# Mutating a minibinder against Curtobacterium UPF0102 protein DEI97_010465

Target sequence: MTNRADRPDVGGALPRRDPRRTTGNVGEDHAVEWLERHGFSIIDRNWRCARGEVDIVARDGDTIVFIEVKTRTGQTTGHPLEAVTPRKLARIRQLVPAWFHAHRDQTARAIRIDCIAVTMIADHVAIEHVEALG

Starting minibinder, 91 residues: MRITVSPPDLDERLDEEEWEREREELARRLLGPPLREVGVDPDEALREVEVEVERDDDGRVVYLEFRLEVETPDGLRLKITNVILFRFAAR

The two are predicted to dock like this:
């Protein structure tokens, strides 16, 4: 069950810092745009259950993909390859049955876990997308 | 380590040989360190890299993509895609 935190700009006068526009939200928007450009169909964003959360769930053909998004500003370390360890992949895999239980209309021939790192620098955006194929 | 990419030395005015060299150097700079961190030899892995480029109406690169598949020494198979989206303040 997700918490509905959508609040329109109730003050109106000085929305200089929109609380809903974090670095993570902007980076996730870039990840979604990237995924849609490459033929993915987004099913969920920020899905939660008792065992944890998934940033994006998407369909890539006959595969449903569980995607973790990491956002960076400036020039920091933290490549997506650091996120694709067997231990971290196993943690995300534990969410998969709960997700299908909540989405009984969805079927897939395979599942996959991906990591996307979005780095936002003043004059460009860099995206690194790692698919764990096995 | 950090990933920094200047808007391109990959000018369309380069002949094909220069273009290939500049593209290869950029791929090594972007992907070499991450590949070494997971135990993969970049020189060998990058021989199989695929590249996609898109340009705007002025010929400037606005999208650059590198794709490759690797297997780590731990047996994990990965498909890695690295993309740079260039945003220009003026034309």
């Amino acid at each position: 069950m997700t918490n509905r935190a959508d609040r329109p700009d109730v003050g109106g006068a000085l929305p200089r810092r929109d609380p809903r526009r974090t670095t993570g939200n902007v980076g996730e928007d870039h990840a979604v745009e990237w995924l849609e450009r490459h033929g993915f169909s987004i099913i969920d964003r920020n899905w939660r259950c008792a065992r944890g959360e998934v940033d994006i769930v998407a369909r890539d053909g006959d595969t449903i993909v569980f995607i973790e998004v990491k956002t960076r500003t400036g020039q920091t370390t933290g490549h997506p390859l650091e996120a694709v360890t067997p231990r971290k992949l196993a943690r995300i895999r534990q969410l998969v049955p709960a997700w299908f239980h909540a989405h009984r209309d969805q079927t897939a021939r395979a599942i996959r876990i991906d990591c996307i790192a979005v780095t936002m620098i003043a004059d460009h955006v860099a995206i690194e997308h790692v698919e764990a194929l096995g | 380590m950090r990933i920094t990419v200047s808007p391109p030395d990959l000018d369309e005015r380069l002949d094909e040989e220069e273009w290939e060299r500049e593209r290869e150097e950029l791929a090594r700079r972007l992907l070499g360190p991450p590949l070494r961190e997971v135990g993969v030899d970049p020189d060998e892995a990058l021989r199989e890299v695929e590249v996609e480029v898109e340009r705007d109406d002025d010929g400037r690169v606005v999208y650059l993509e590198f794709r490759l598949e690797v297997e780590t020494p731990d047996g994990l198979r990965l498909k890695i895609t690295n993309v740079i989206l260039f945003r220009f303040a003026a034309r």

## The site

The binder's third strand pairs with a target strand, through backbone hydrogen bonds from binder R77, K79, V83 and their neighbors T81 and L85 to the target stretch from V125 to L133. On one face of this shared sheet, binder Y63, T81 and V83 meet W34 of a target helix. On the other, binder L78 and I80 lie against target V130 and nearby hydrophobic residues, while the binder's first helix reaches target H79 and L81.

All structures and binding effects here are computed, and none was measured. Each trial mutates the current lead, meaning the best design so far.

## Trial 1: E37→R

With E37→R, the binder is predicted to outperform the starting design. The glutamate, on the first helix, has no lasting partner, whereas arginine lies against target E82 and forms a salt bridge. Offering an acidic neighbor a positive charge probably explains the gain. Binder L35 also picks up target L81 and binder V38 picks up E82, though binder L78 loses target V84. This variant becomes the current lead.

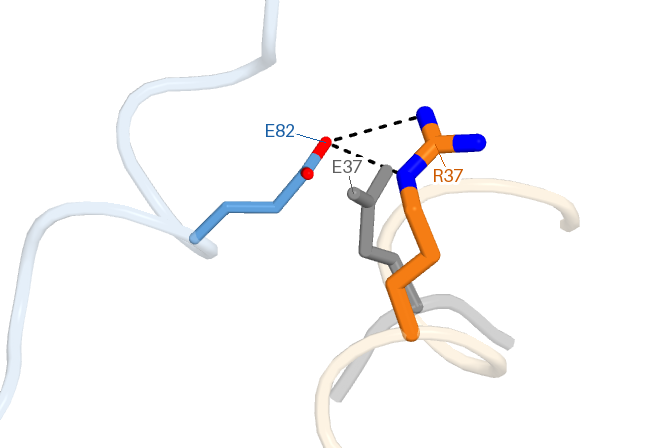
E37→R beside target E82, with the old side chain gray, the new one orange and target residues blue. Each close-up shows one of several predicted models, with close polar atoms joined by dashes; the description keeps to bonds found in a majority of the models.

## Trial 2: I80→Y

The I80→Y variant is predicted to engage the target far less strongly than the current lead. Isoleucine on the third strand rests against target L81; with tyrosine, the binder cannot be placed reliably. The larger, hydroxyl-bearing ring may not fit this hydrophobic spot, so I80 stays.

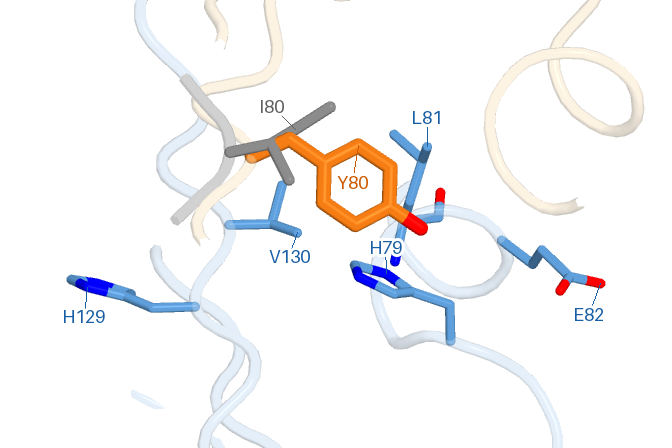
I80→Y laid onto the earlier design's pose, with target H79, L81, E82, H129 and V130.

## Trial 3: L78→K

The computed outcome for L78→K, against the current lead, is a large loss. This third-strand leucine covers target V130 and A132, and the lysine variant has no trustworthy bound arrangement. Burying a charge against nonpolar side chains is the likely cost. The mutation is dropped.

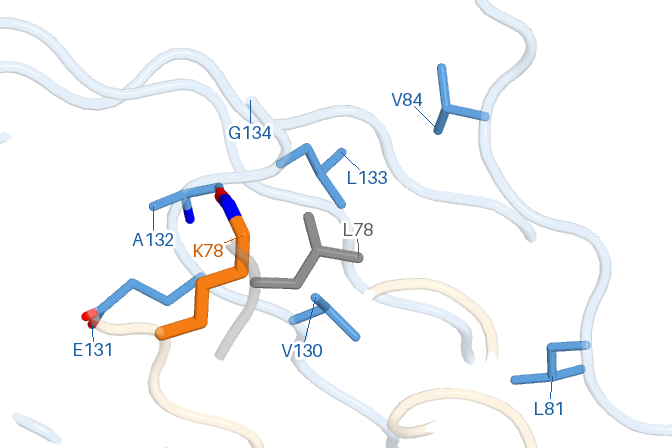
L78→K with target L81, V84 and V130 through G134.

## Trial 4: L31→Y and R91→E

The predicted effect of L31→Y with R91→E on binding is negative. L31, on the first helix, sits against target H79, while tyrosine only grazes H79 and E128. Binder loop position 91 has no stable contact in either form. Poorer helix packing could be responsible, but the mutations are not tested apart, and neither is kept.

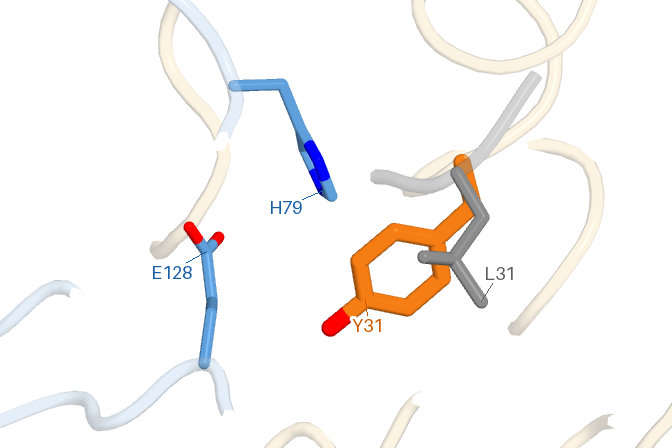
L31→Y with target H79 and E128.

## Trial 5: F88→L

If F88→L is made, the binder is expected to roughly match the current lead. The loop phenylalanine leans on target D123, and leucine merely brushes target L14, D123 and V125. The ring's contact therefore seems to contribute little. The lead is unchanged.

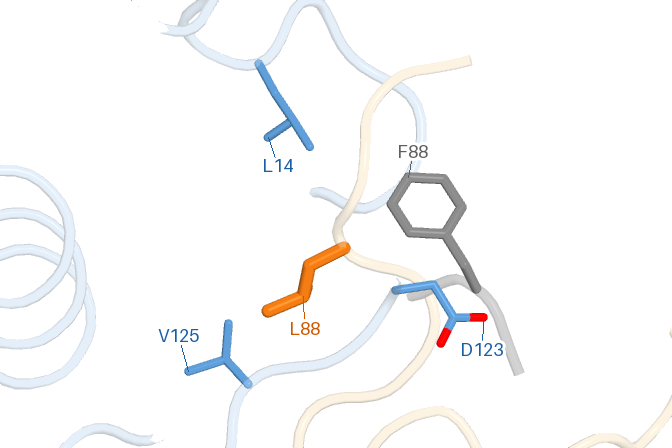
F88→L with target L14, D123 and V125, the old binder laid onto the new pose.

## Trial 6: P34→H

The P34→H variant is modelled as binding less strongly than the current lead. Proline, in the first helix, nestles against target H79 and E82. Histidine still meets H79 and hydrogen-bonds to E82, but binder L35 loses its packing on target L81. The new bond apparently cannot replace proline's compact fit, and P34 stays.

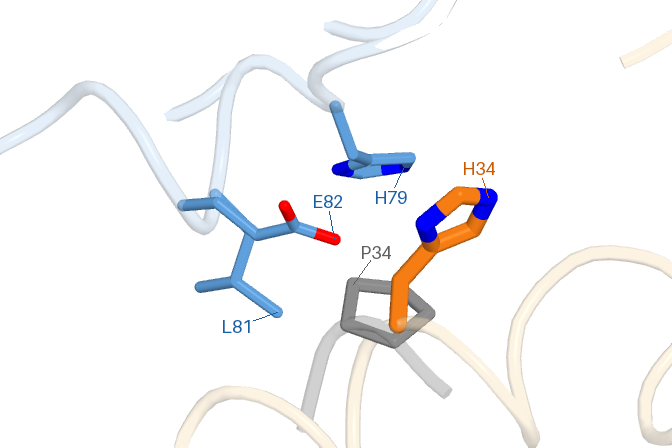
P34→H with target H79, L81 and E82.

## Trial 7: L35→I

For L35→I, the predicted outcome relative to the current lead is a loss. Leucine reaches from the first helix to target L81, which isoleucine hardly contacts. Isoleucine branches closer to the backbone, which may shorten its useful reach or suit the helix less well. L35 is retained.

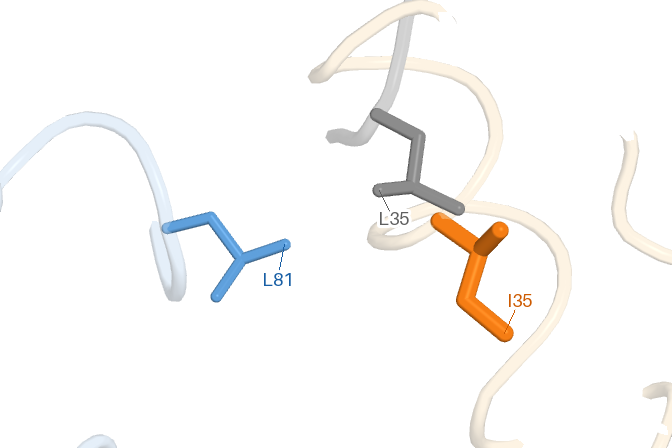
L35→I with target L81.

## Trial 8: F86→L

The computed effect of F86→L on binding is about neutral. This loop phenylalanine skims target D123 and H124. Leucine settles more firmly on H124, and binder L76 gains contact with target L89, yet the added packing brings no clear benefit. The lead keeps F86.

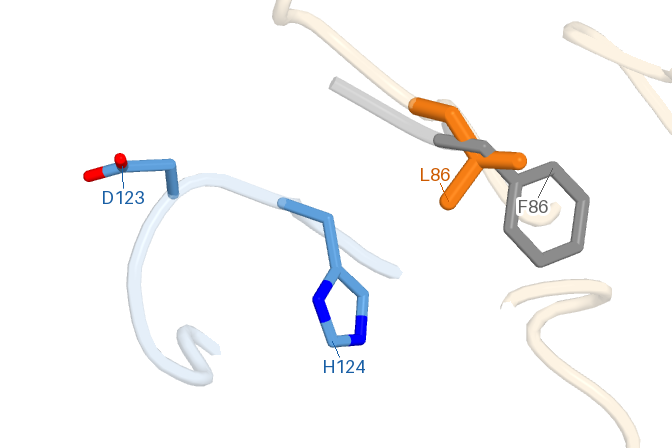
F86→L with target D123 and H124.

## Trial 9: V83→A

With V83→A in place, the binder is predicted to surpass the current lead. Both side chains touch target W34 from the third strand, and the backbone hydrogen bond to target I127 persists. Elsewhere, binder E69 and N82 stop packing against target L133 and E128, respectively. These contacts do not explain the gain, although a smaller residue might sit more comfortably beside the bulky tryptophan. A83 is carried forward.

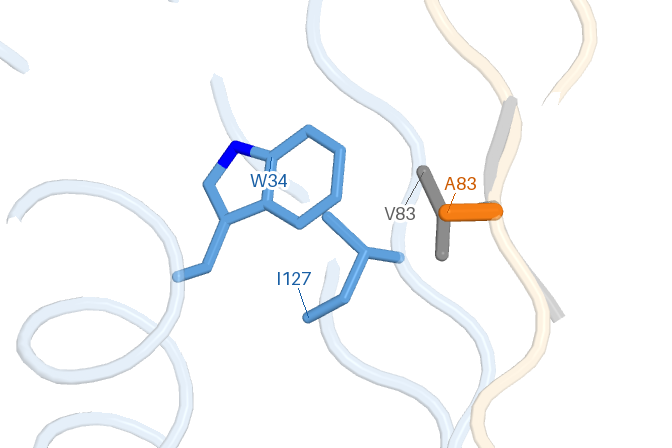
V83→A with target W34 and I127.

## Trial 10: I3→V and E54→Y

The variant carrying I3→V and E54→Y is expected to hold the target less strongly than the current lead. At loop position 3, neither residue makes a lasting contact. E54, on the binder's first strand, forms a salt bridge with target R37. Tyrosine offers no steady replacement, and binder Y63 also loses that arginine. The missing charge pair is a plausible cause, though it is not isolated. Both mutations are discarded.

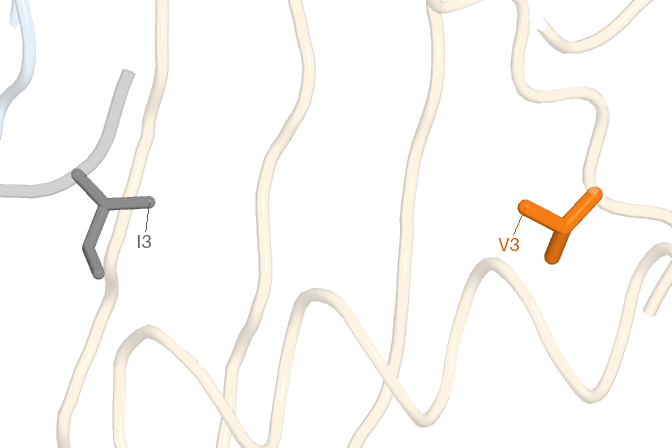
I3→V, the old binder laid onto the new pose, with no target residue close enough to draw.

## Trial 11: R55→V and L78→F

For R55→V with L78→F, the computed outcome against the current lead is a gain. Position 55, on the first strand, has no steady target partner before or after. On the third strand, phenylalanine keeps leucine's contacts with target V130 and A132 and extends to target L81 and V84, while binder L35 eases off L81. The ring probably fills this hydrophobic patch better, but an indirect contribution from V55 cannot be excluded. Both mutations join the lead.

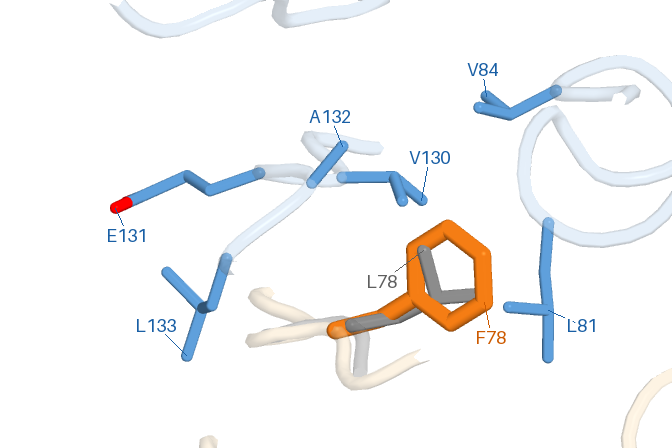
L78→F with target L81, V84 and V130 through L133.

## Trial 12: Y63→F and K79→V

The predicted effect of Y63→F with K79→V is strongly negative. Y63, on the second strand, lies against target W34 and R37. Phenylalanine keeps only R37, and binder A83 also loses W34. On the third strand, valine preserves lysine's backbone bond to target E131 and its packing on E131 and L133, but removes a positive charge beside that glutamate. Either the uncovered tryptophan or the lost charge could matter. Neither mutation is kept.

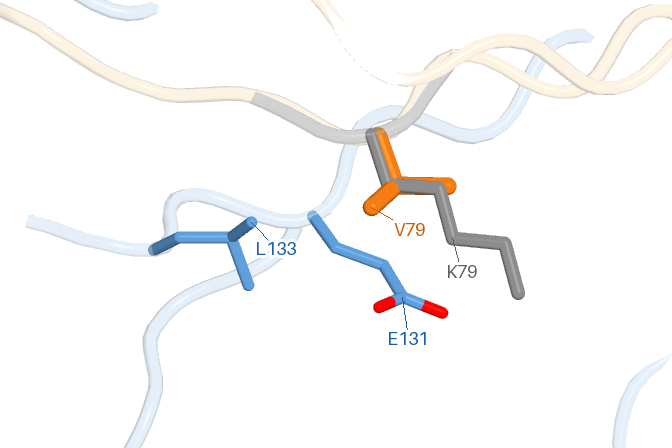
K79→V with target E131 and L133.

## Trial 13: I3→M

If I3→M goes ahead, the binder is expected to do about as well as the current lead. Neither side chain holds a target contact from this loop, which fits the lack of change. I3 remains.

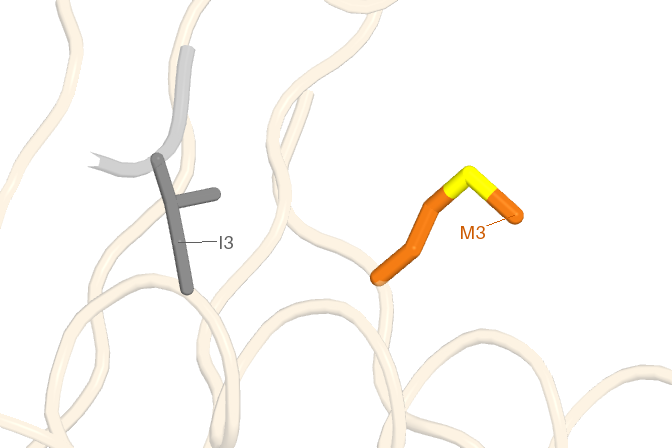
I3→M, the old binder laid onto the new pose, with no target residue near enough to show.

## Trial 14: P34→Y

The P34→Y variant is predicted to bind far more weakly than the current lead. Tyrosine keeps proline's contact with target H79 but gives up target E82, and binder N82 loses its hydrogen bond to H79. As with histidine, a bulky ring seems to disturb how the first helix sits. The mutation is set aside.

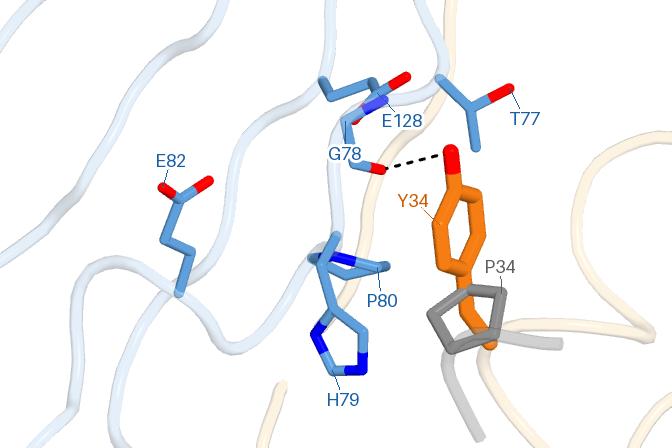
P34→Y with target T77 through P80, E82 and E128.

## Trial 15: K79→R

Compared with the current lead, K79→R is a wash in predicted binding. Arginine preserves the third strand's backbone bond to target E131 and the packing on E131 and L133. It adds a salt bridge to E131 but also approaches the positively charged target R112, so attraction and repulsion may cancel. K79 stays.

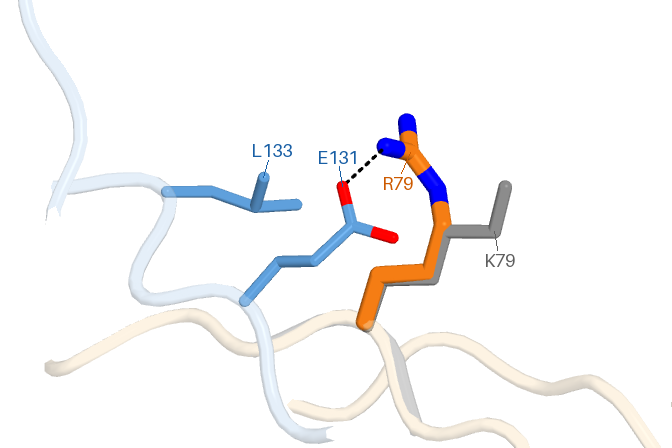
K79→R with target E131 and L133.

## Trial 16: R2→L and L35→R

The modelled effect of R2→L with L35→R on binding is sharply negative. Loop position 2 has no stable contact either way. L35 only grazes target L81 in the current lead, while arginine reaches from the helix to form a salt bridge with target E128. The binder shifts: its I80 meets E128, its P34 leaves target H79 and E82, and its R37 stops packing against E82. The new bridge may pull the helix out of place, though the paired change leaves this uncertain. Both mutations are dropped.

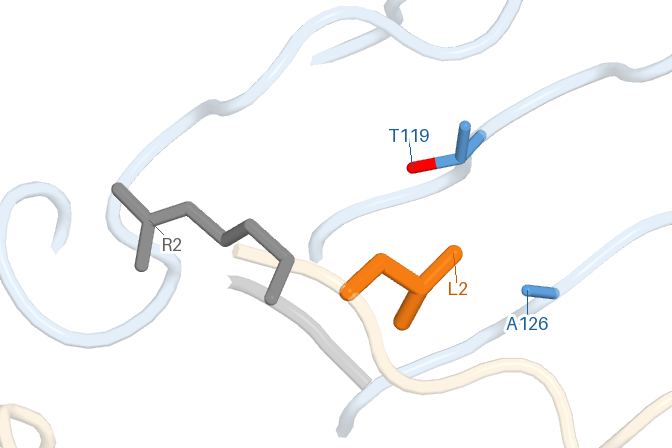
R2→L with target T119 and A126, the old binder laid onto the new pose.

## Trial 17: P34→N and L85→I

If P34→N and L85→I are made, the current lead is predicted to remain much the better binder. Asparagine trades proline's packing on target H79 and E82 for hydrogen bonds to target H79 and E128, and binder N82 loses its own bond to H79. Third-strand position 85 keeps its backbone bond to target V125. The other proline replacements make position 34 the likelier cause, though I85 may contribute. Neither mutation is adopted.

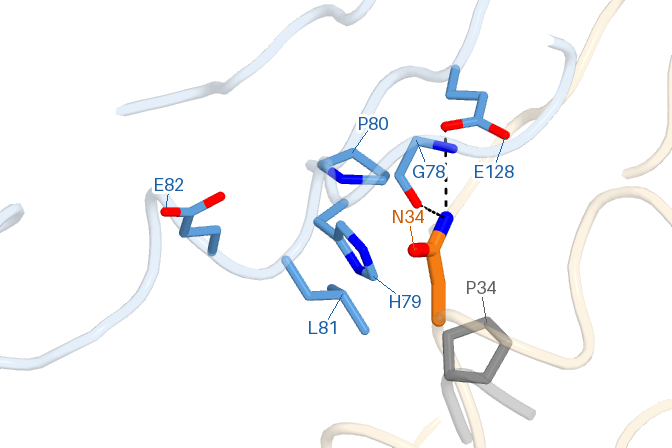
P34→N with target G78 through E82, and E128.

## Trial 18: V5→H

The V5→H variant is computed to engage the target about as strongly as the current lead. Neither residue at this loop position finds a steady partner on the target, and V5 is retained.

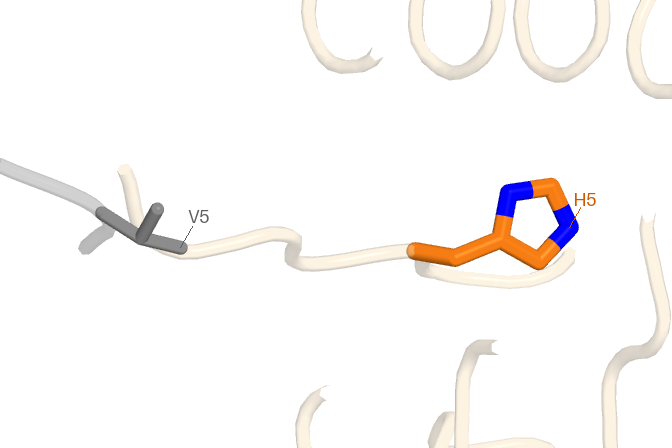
V5→H, the old binder laid onto the new pose, with no target residue close enough to appear.

## The final design

The best design overall comes from trial 11: MRITVSPPDLDERLDEEEWEREREELARRLLGPPLRRVGVDPDEALREVEVEVEVDDDGRVVYLEFRLEVETPDGLRFKITNAILFRFAAR

It carries E37→R, R55→V, L78→F and V83→A. Its interface is confidently modelled, and its predicted binding is far better than the starting design's.

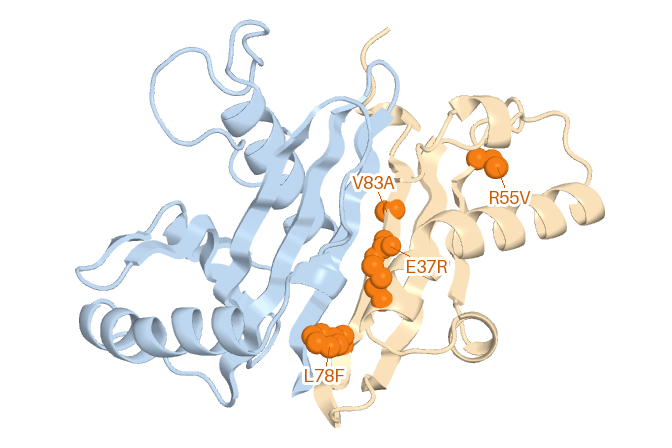
The whole final complex, with the target pale blue, the binder pale orange and side chains that differ from the start as orange spheres.

## What this target wants

The predictions favor a binder strand, residues 77 to 85, paired backbone to backbone with target V125 through L133. Along it, they favor a large hydrophobic residue at 78, with phenylalanine in the best design, isoleucine at 80 against target L81, and a small alanine at 83 beside target W34. Lysine at 78 and tyrosine at 80 are best avoided.

On the binder's first helix, they favor proline at 34, leucine at 35 and arginine at 37 to pair with target E82. Binder E54 and Y63, facing the target helix, and a positive residue at 79 also look worth keeping, although that evidence rests largely on paired mutations. The single substitutions tried at binder loop positions 3, 5, 86 and 88 make little predicted difference.

Above all, the predictions discourage trading the helix's fit against target H79, L81 and E82 for new polar contacts. Variants that gain a hydrogen bond or salt bridge at binder position 34 or 35 all give up packing there, and all are predicted to bind less well.